# Editing a minibinder against a Bacteroidales pyrophosphokinase

A leucine on a surface loop, beside helices rich in charged side chains, is the landmark of this binding site. The target is 2-amino-4-hydroxy-6-hydroxymethyldihydropteridine pyrophosphokinase from Bacteroidales, an enzyme of folate synthesis, and the binder is a 94-residue miniprotein. All structures and binding outcomes here are computed estimates, and none has been measured.

Target sequence: MYVYFSLGTNLGDKEHNLRLAVRKIEERVGKVISLSAFYTTAPWGFSSEHTFLNAAACVETLLPPLSVLHFTQEIEREMGRTHKSVGRVYSDRVIDIDLLLYGDQVLDTPELKLPHPLMHERRFVLEPLVEIAPDLVHPVLKKKMLELL

Starting binder: QDLKFEGPEEEREYKRRLARVLRELAEALEAGDEDQAEILMFRLFYIAKASETAKRLIFEVAEANPELRHLIPFLQRVFARYEAEYERRFGRSR

Co-folded model of the target and the binder:
Amino acid sequence: MYVYFSLGTNLGDKEHNLRLAVRKIEERVGKVISLSAFYTTAPWGFSSEHTFLNAAACVETLLPPLSVLHFTQEIEREMGRTHKSVGRVYSDRVIDIDLLLYGDQVLDTPELKLPHPLMHERRFVLEPLVEIAPDLVHPVLKKKMLELL
Amino acid sequence: QDLKFEGPEEEREYKRRLARVLRELAEALEAGDEDQAEILMFRLFYIAKASETAKRLIFEVAEANPELRHLIPFLQRVFARYEAEYERRFGRSR
């Protein structure tokens, strides 16, 4: 089954963070079929000093969707655990891993919503995704990724 | 959260994909490609951790293919070691 992820980071060595997350995904989720270039995005307005590095990945998995979600959450926690964990709640994550699509499955549960409910509204998701999968069809909107960008 | 197959053809396809992963592991070990072997050993471990059906099928596929049969005792040791490491990572003692 092909699954698609959005990866994002705004802390530390951003390129290293993305590559480390991809390595952990390869270990726990499945073979990386394609990985987009790394896109720099700068937020408007409130915090122009915060830049993100974003990418999209396609992974071939033998895992069911909920296991994919749980292992990506595990990766996020592991990478974030190098920050202050004593006496404070983590304020930022070193990596965000969002599950966008799991084949053509449509799920709407408290734990997991597929397709990701906001993916079609986010240029930082769509731009890298269109690079690796322009003709991929959104199973609810019935449009190609290229048409959503 | 265990795997369920819609029919025998889906299960056969799943086994073919498992066989591909096992063959890639055997090739990486033979070539001394330690990074690739580690990735594939972890991948098989996490598949087995996610699904008892998948765990059974990993060993069934390895047994059914003479060129992969030697991986069985190796994978049993690797899975035991990785399970112990997994418990240490998530059972913080500080």

In the starting model, Tyr14, Arg17 and Leu18 of binder helix 1 gather around that leucine, target Leu62, together with Ile47 of helix 2. Helix 2 also lies across target Arg23, Glu26, Glu27 and Phe71, while Tyr86 and Phe90 of binder helix 4 reach target Glu74. Each variant is made from the running best, initially the starting binder, and compared with it.

## Leu3Ile, Glu24Leu and Glu38Arg

The predicted outcome of Leu3Ile, Glu24Leu and Glu38Arg is a large loss of binding. Beforehand, binder Leu3 rests on target Pro64, binder Glu24 grazes target Lys31, and binder Glu38 forms a salt bridge with target Arg23. The variant cannot be placed reliably, so its contacts are unknown. An arginine facing Arg23 could be repelled, but any of the edits may be responsible.

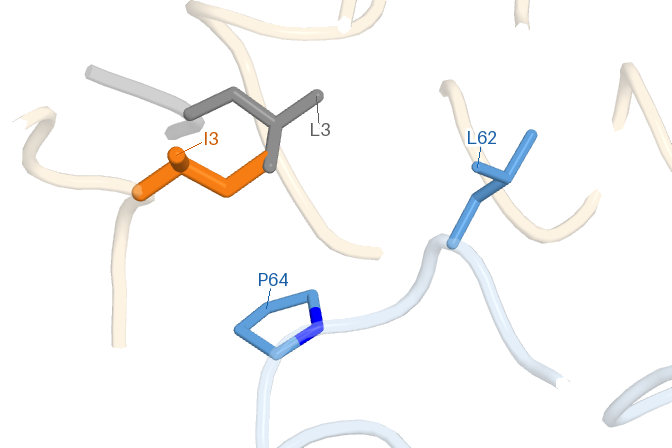
Leu3Ile is shown with the old side chain in gray, the new one in orange, and target Leu62 and Pro64 in blue. In every panel, a dashed line is a polar contact in that particular model; some don't hold up in repeat predictions, and the text doesn't count them.

## Arg89Leu

In terms of predicted binding, Arg89Leu makes the binder far superior to the running best. Neither side chain at this helix 4 position keeps a lasting contact with the target, so the contacts do not explain the gain. Removing a positive charge or steadying the helix might help indirectly. The edit is carried forward.

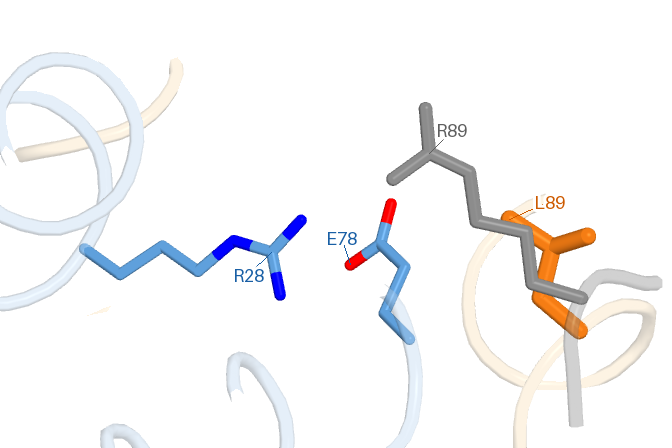
Arg89Leu is shown with target Arg28 and Glu78.

## Glu24Leu

Modelled affinity after Glu24Leu stands far below that of the running best. The helix 1 glutamate only brushes target Lys31, and leucine finds no stable partner. Farther away, binder Glu38 and Ile39 both lose hold of target Arg23. Charges attract without close packing, so the glutamate may help position the binder more than its light contact suggests.

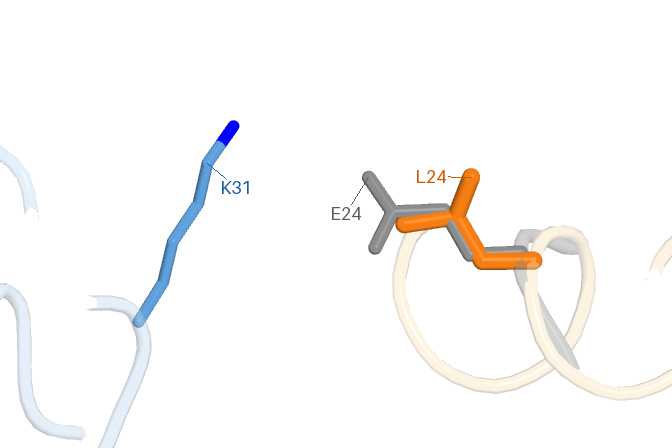
Glu24Leu is shown with target Lys31.

## Glu24Arg

The computed outcome of Glu24Arg is a large loss of binding. The edit puts a positive charge close to target Lys31, where there was a negative one. Repulsion is plausible, but since neutral leucine also does badly, the simpler inference is that the acid itself is useful. Glu24 stays.

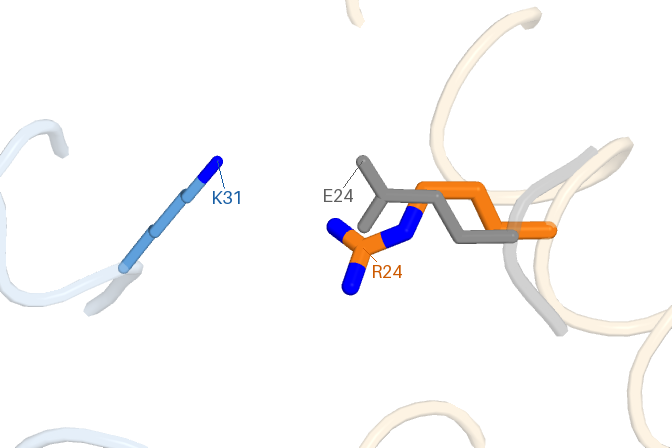
Glu24Arg is drawn beside target Lys31.

## Tyr14Phe

Tyr14Phe is predicted to make the binder far inferior to the running best. This helix 1 tyrosine lies against target Leu62 and hydrogen bonds to its backbone, whereas the variant has no dependable placement. Phenylalanine keeps the ring and lacks only the hydroxyl, which suggests that the hydrogen bond anchors the binder to the loop.

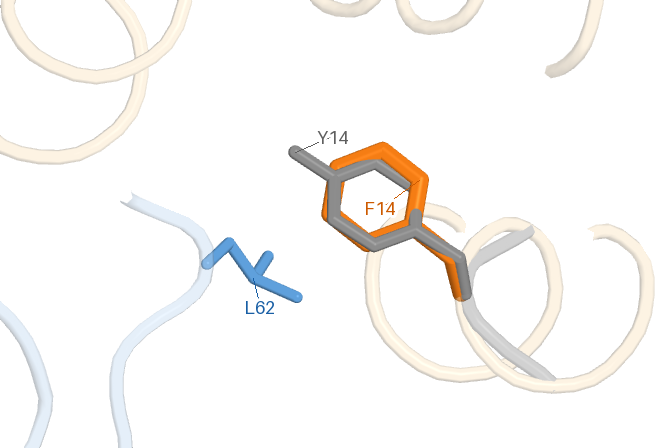
Tyr14Phe is shown with target Leu62, with the variant laid onto the earlier design's pose.

## Glu24Gln, Asp35Asn and Tyr86Phe

Expected affinity after Glu24Gln, Asp35Asn and Tyr86Phe falls far below that of the running best. In the running best, binder Glu24 sits near target Lys31, Asp35 of helix 2 forms a salt bridge with target Arg23, and binder Tyr86 hydrogen bonds to target Glu74. The edits roughly preserve shape while removing charge or a hydroxyl, and no convincing complex emerges. These polar groups probably matter, though their shares cannot be separated.

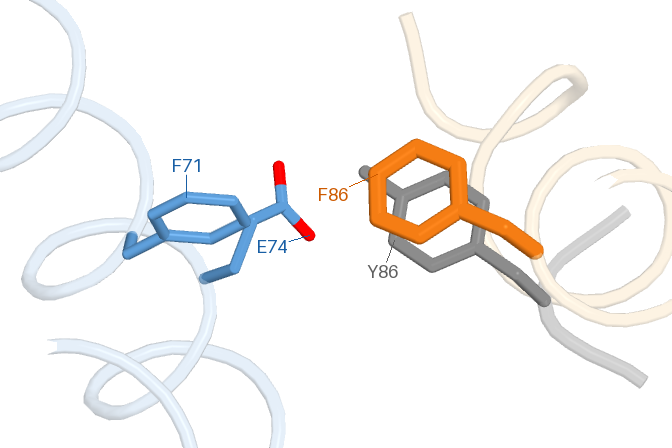
Tyr86Phe is shown with target Phe71 and Glu74.

## Arg17Ala

The predicted outcome of Arg17Ala is no real change in binding. On helix 1, alanine gives up the arginine's salt bridge to target Glu60 but still touches target Leu62. That bridge appears dispensable, perhaps because water competes well for surface charges. The running best keeps Arg17.

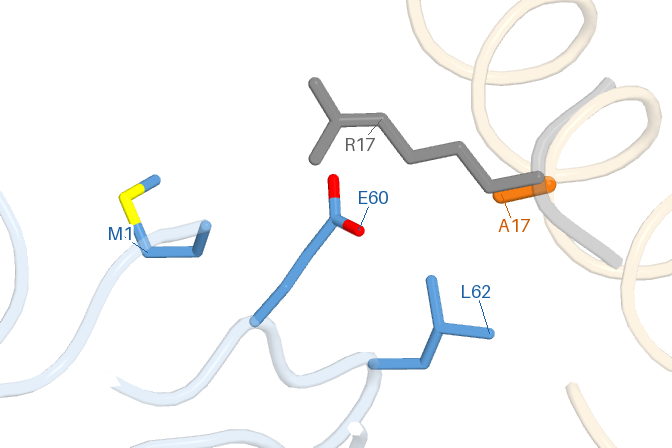
Arg17Ala is shown with target Met1, Glu60 and Leu62.

## Leu3Ile, Glu24Arg and Ile39Val

For modelled binding, Leu3Ile, Glu24Arg and Ile39Val leave the binder far inferior to the running best. Ile39 of helix 2 spans target Arg23, Glu26 and Glu27, while the shorter valine reaches only Glu27. Binder Ile3 settles on target Pro64, but Arg24 has no lasting partner, and binder Arg20 loses its salt bridge to target Glu60. Glu24Arg is very damaging alone, so the valine's cost is uncertain.

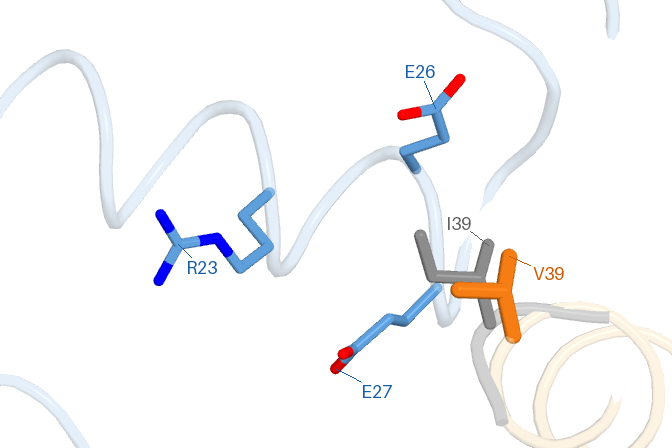
Ile39Val is shown with target Arg23, Glu26 and Glu27.

## Ile39Asp

Computed affinity after Ile39Asp stands far below that of the running best. Isoleucine offers a nonpolar surface that suits the carbon stems of target Arg23, Glu26 and Glu27. With aspartate, the model finds no trustworthy binding arrangement. The likely reasons are lost packing and a negative charge brought up against the target's glutamates.

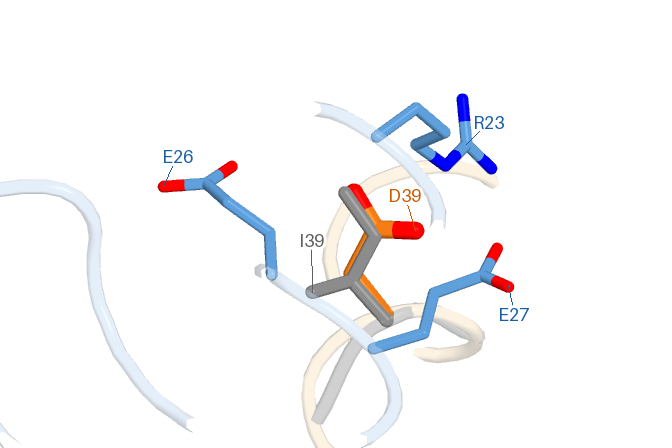
Ile39Asp is shown with target Arg23, Glu26 and Glu27, with the variant overlaid on the earlier design's pose.

## Leu3Phe, Glu24Gln and Arg43Tyr

The expected outcome of Leu3Phe, Glu24Gln and Arg43Tyr is a large loss of binding. Binder Leu3 and Glu24 touch the target only lightly, but Arg43 of helix 2 hydrogen bonds to the backbone of target Glu26 and Glu27 and lies over Gly30 and Lys31. A rigid tyrosine may fit that stretch poorly. However, the variant's position on the target is unresolved, and the Glu24 charge is removed too, so the cause stays open.

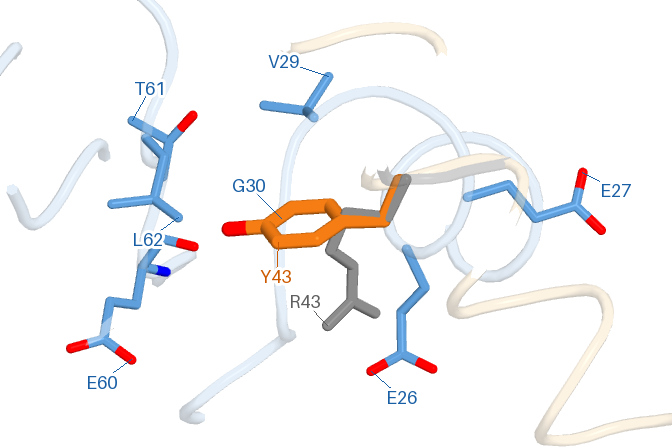
Arg43Tyr, with the variant laid onto the earlier design's pose, is shown among target residues including Glu26, Glu27, Gly30 and Leu62.

## Phe42His

In terms of predicted binding, Phe42His makes the binder superior to the running best. Both rings on helix 2 rest against target Glu27, and the smaller, more polar histidine may be a better neighbour for a carboxylate, although no new hydrogen bond appears. The gain comes despite the loss of the salt bridge from binder Glu38 to target Arg23. His42 is carried forward alongside Leu89.

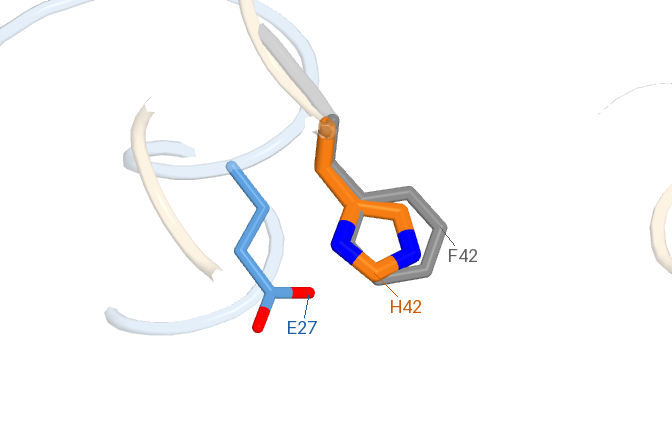
Phe42His is shown with target Glu27.

## Leu3Ile

Modelled affinity after Leu3Ile stands level with that of the running best. In the binder's opening loop, leucine skims target Leu62, and isoleucine skims both Leu62 and Pro64. A backbone hydrogen bond between binder Leu89 and target Arg81 disappears without evident cost. This peripheral position seems indifferent to the swap, and Leu3 stays.

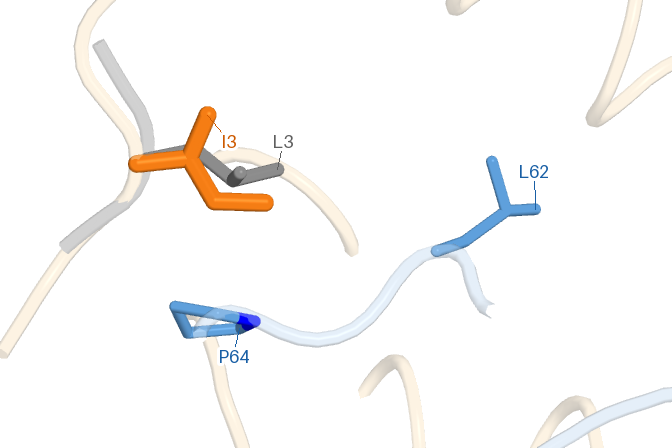
Leu3Ile is drawn near target Leu62 and Pro64.

## Arg17Ala, Glu38Asp and Met41Lys

The computed outcome of Arg17Ala, Glu38Asp and Met41Lys is a gain in binding. Binder Ala17 again keeps contact with target Leu62 and gives up Glu60. Positions 38 and 41 of helix 2 have no persistent target contact before or after, but binder Lys49 now leans on target Phe71. Arg17Ala alone is neutral in an earlier background, so the helix 2 edits may contribute indirectly, though neither is tested separately. All three are carried forward.

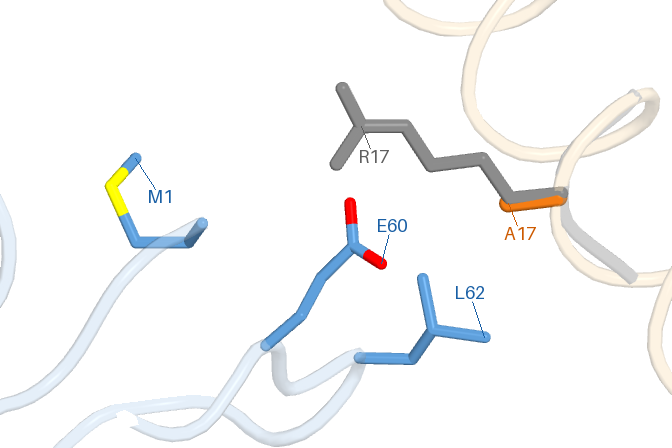
Arg17Ala is drawn among target Met1, Glu60 and Leu62.

## Gln1Leu, Ala17Thr and Ile47His

Gln1Leu, Ala17Thr and Ile47His are predicted to make the binder far inferior to the running best. Each position keeps its target partners: Leu66 for residue 1, Leu62 for residue 17, and Leu62 and Leu63 for residue 47. Yet binder Tyr14 loses its hydrogen bond to the Leu62 backbone, and binder Arg43 and Lys49 lose their packing against target Glu26 and Phe71, respectively. More polar side chains around the target's leucines may unsettle this patch, but no single edit can be blamed.

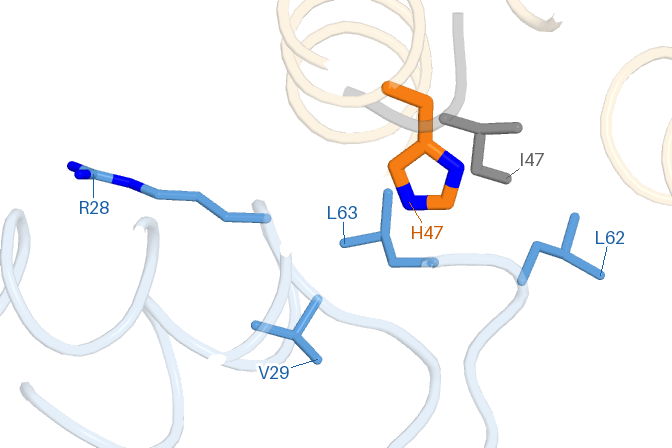
Ile47His is shown with target Arg28, Val29, Leu62 and Leu63.

## Ala17Val, Ala50Phe and Phe90Lys

Expected affinity after Ala17Val, Ala50Phe and Phe90Lys stands far below that of the running best. Binder Val17 adds contact with target Glu60, and Phe50 on helix 2 reaches target His70 as well as Phe71. Binder Lys90 trades aromatic packing against target Glu74 and Glu78 for a salt bridge to Glu74.

Binder Arg20 and Glu24 also gain salt bridges, but His42, Arg43 and Lys49 all lose packing. One reading is that added bulk shifts helix 2 and that new charge pairs cannot compensate, although the loss of the Phe90 ring could matter as much.

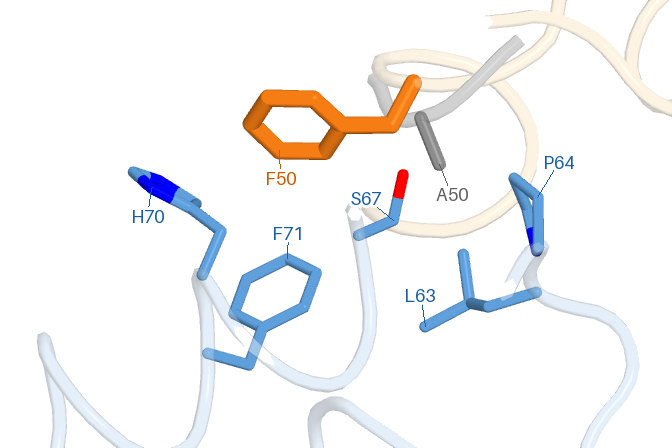
Ala50Phe is shown with target Leu63, Pro64, Ser67, His70 and Phe71.

## Ala17Ile

The predicted outcome of Ala17Ile is no real change in binding. Isoleucine touches target Leu62 as alanine does, and binder Arg20 gains a salt bridge to target Glu60. Position 17 seems tolerant of size and branching, which hints that the losses with threonine and valine owe more to their accompanying edits. Ala17 stays.

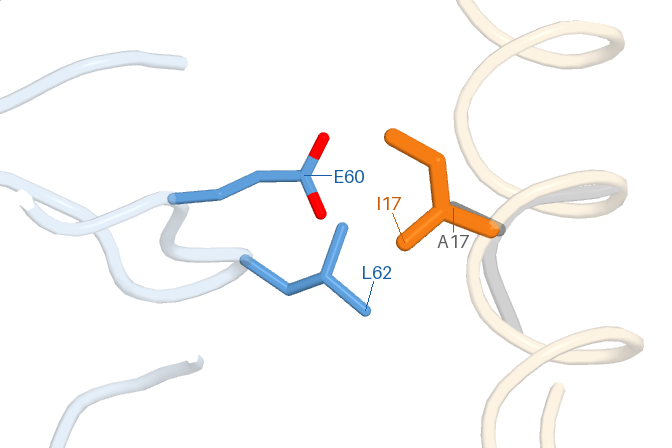
Ala17Ile is shown with target Glu60 and Leu62.

## Asp35Glu, Tyr46Ile and Tyr86Trp

For computed binding, Asp35Glu, Tyr46Ile and Tyr86Trp leave the binder far inferior to the running best. Binder Glu35 fails to keep the salt bridge to target Arg23, Ile46 on helix 2 retains target Phe71 but loses Arg28, and Trp86 no longer engages target Glu74. The whole binder shifts, bringing its Glu10 against target Met1 while Ala17 leaves target Leu62 and Ile39 leaves target Arg23 and Glu26. Side-chain length and shape probably matter here, but the movement obscures each edit's part.

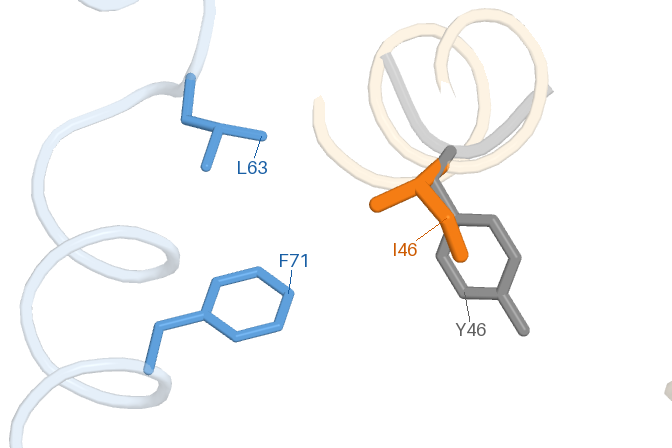
Tyr46Ile is shown with target Leu63 and Phe71, with the old binder laid onto the new pose.

## Leu18Glu, Ile39Leu and Tyr46Phe

Modelled affinity after Leu18Glu, Ile39Leu and Tyr46Phe falls far below that of the running best. Binder Glu18 hardly reaches target Leu62, which leucine sits firmly against, and Leu39 loses target Arg23. Binder Phe46 keeps the tyrosine's contacts with target Arg28 and Phe71. Elsewhere on the binder, the Asp35 salt bridge and some packing by Arg43 and Lys49 disappear. The contacts point toward the charge at 18 or the altered branching at 39, without isolating either.

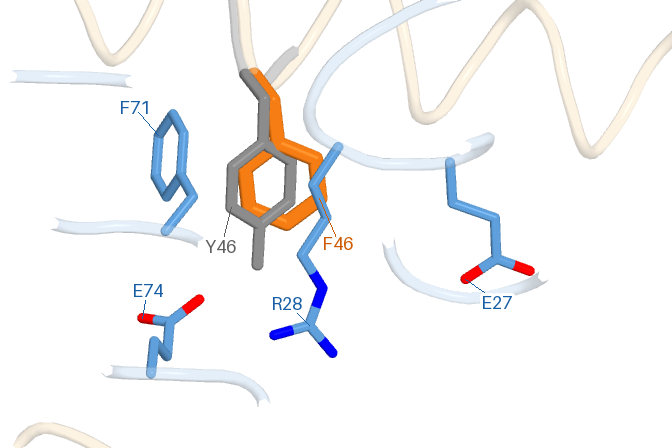
Tyr46Phe is shown with target Glu27, Arg28, Phe71 and Glu74.

## The resulting design

The overall best design carries Arg17Ala, Glu38Asp, Met41Lys, Phe42His and Arg89Leu. Its interface is modelled with confidence, and it is predicted to bind far better than the starting binder.

Final binder: QDLKFEGPEEEREYKRALARVLRELAEALEAGDEDQADILKHRLFYIAKASETAKRLIFEVAEANPELRHLIPFLQRVFARYEAEYERLFGRSR

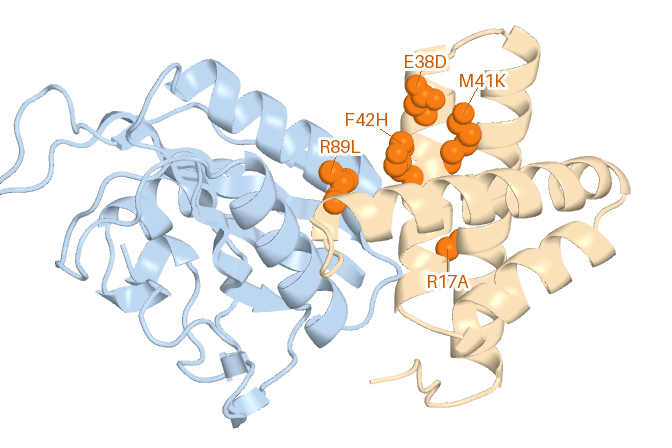
The whole final complex shows the target in pale blue, the binder in pale orange, and side chains that differ from the start as orange spheres.

## What this target wants from a binder

At target Leu62, the predictions favor nonpolar packing from binder Leu18 and Ile47, plus a tyrosine at 14 whose hydroxyl can reach the loop backbone. Binder position 17 is permissive, accepting arginine, alanine or isoleucine.

Along target Arg23 to Lys31, they favor isoleucine at binder position 39, histidine over phenylalanine at 42, and glutamate at 24. The best design also holds this stretch with Asp35 and Arg43, covers target Phe71 with Tyr46, Lys49 and a small Ala50, and meets target Glu74 with aromatic Tyr86 and Phe90. Support for these latter residues comes only from contacts and combined edits. Leucine is strongly favored over arginine at binder position 89, for reasons the contacts leave unclear.

The predictions argue against removing the Tyr14 hydroxyl, replacing the acid at 24, or placing an acid at 39. More tentatively, they disfavor polar side chains at 18 and 47 and bulk at 50. Overall, they favor preserving the hydrogen bond to the target's loop and the close fit of helix 2 over collecting extra salt bridges.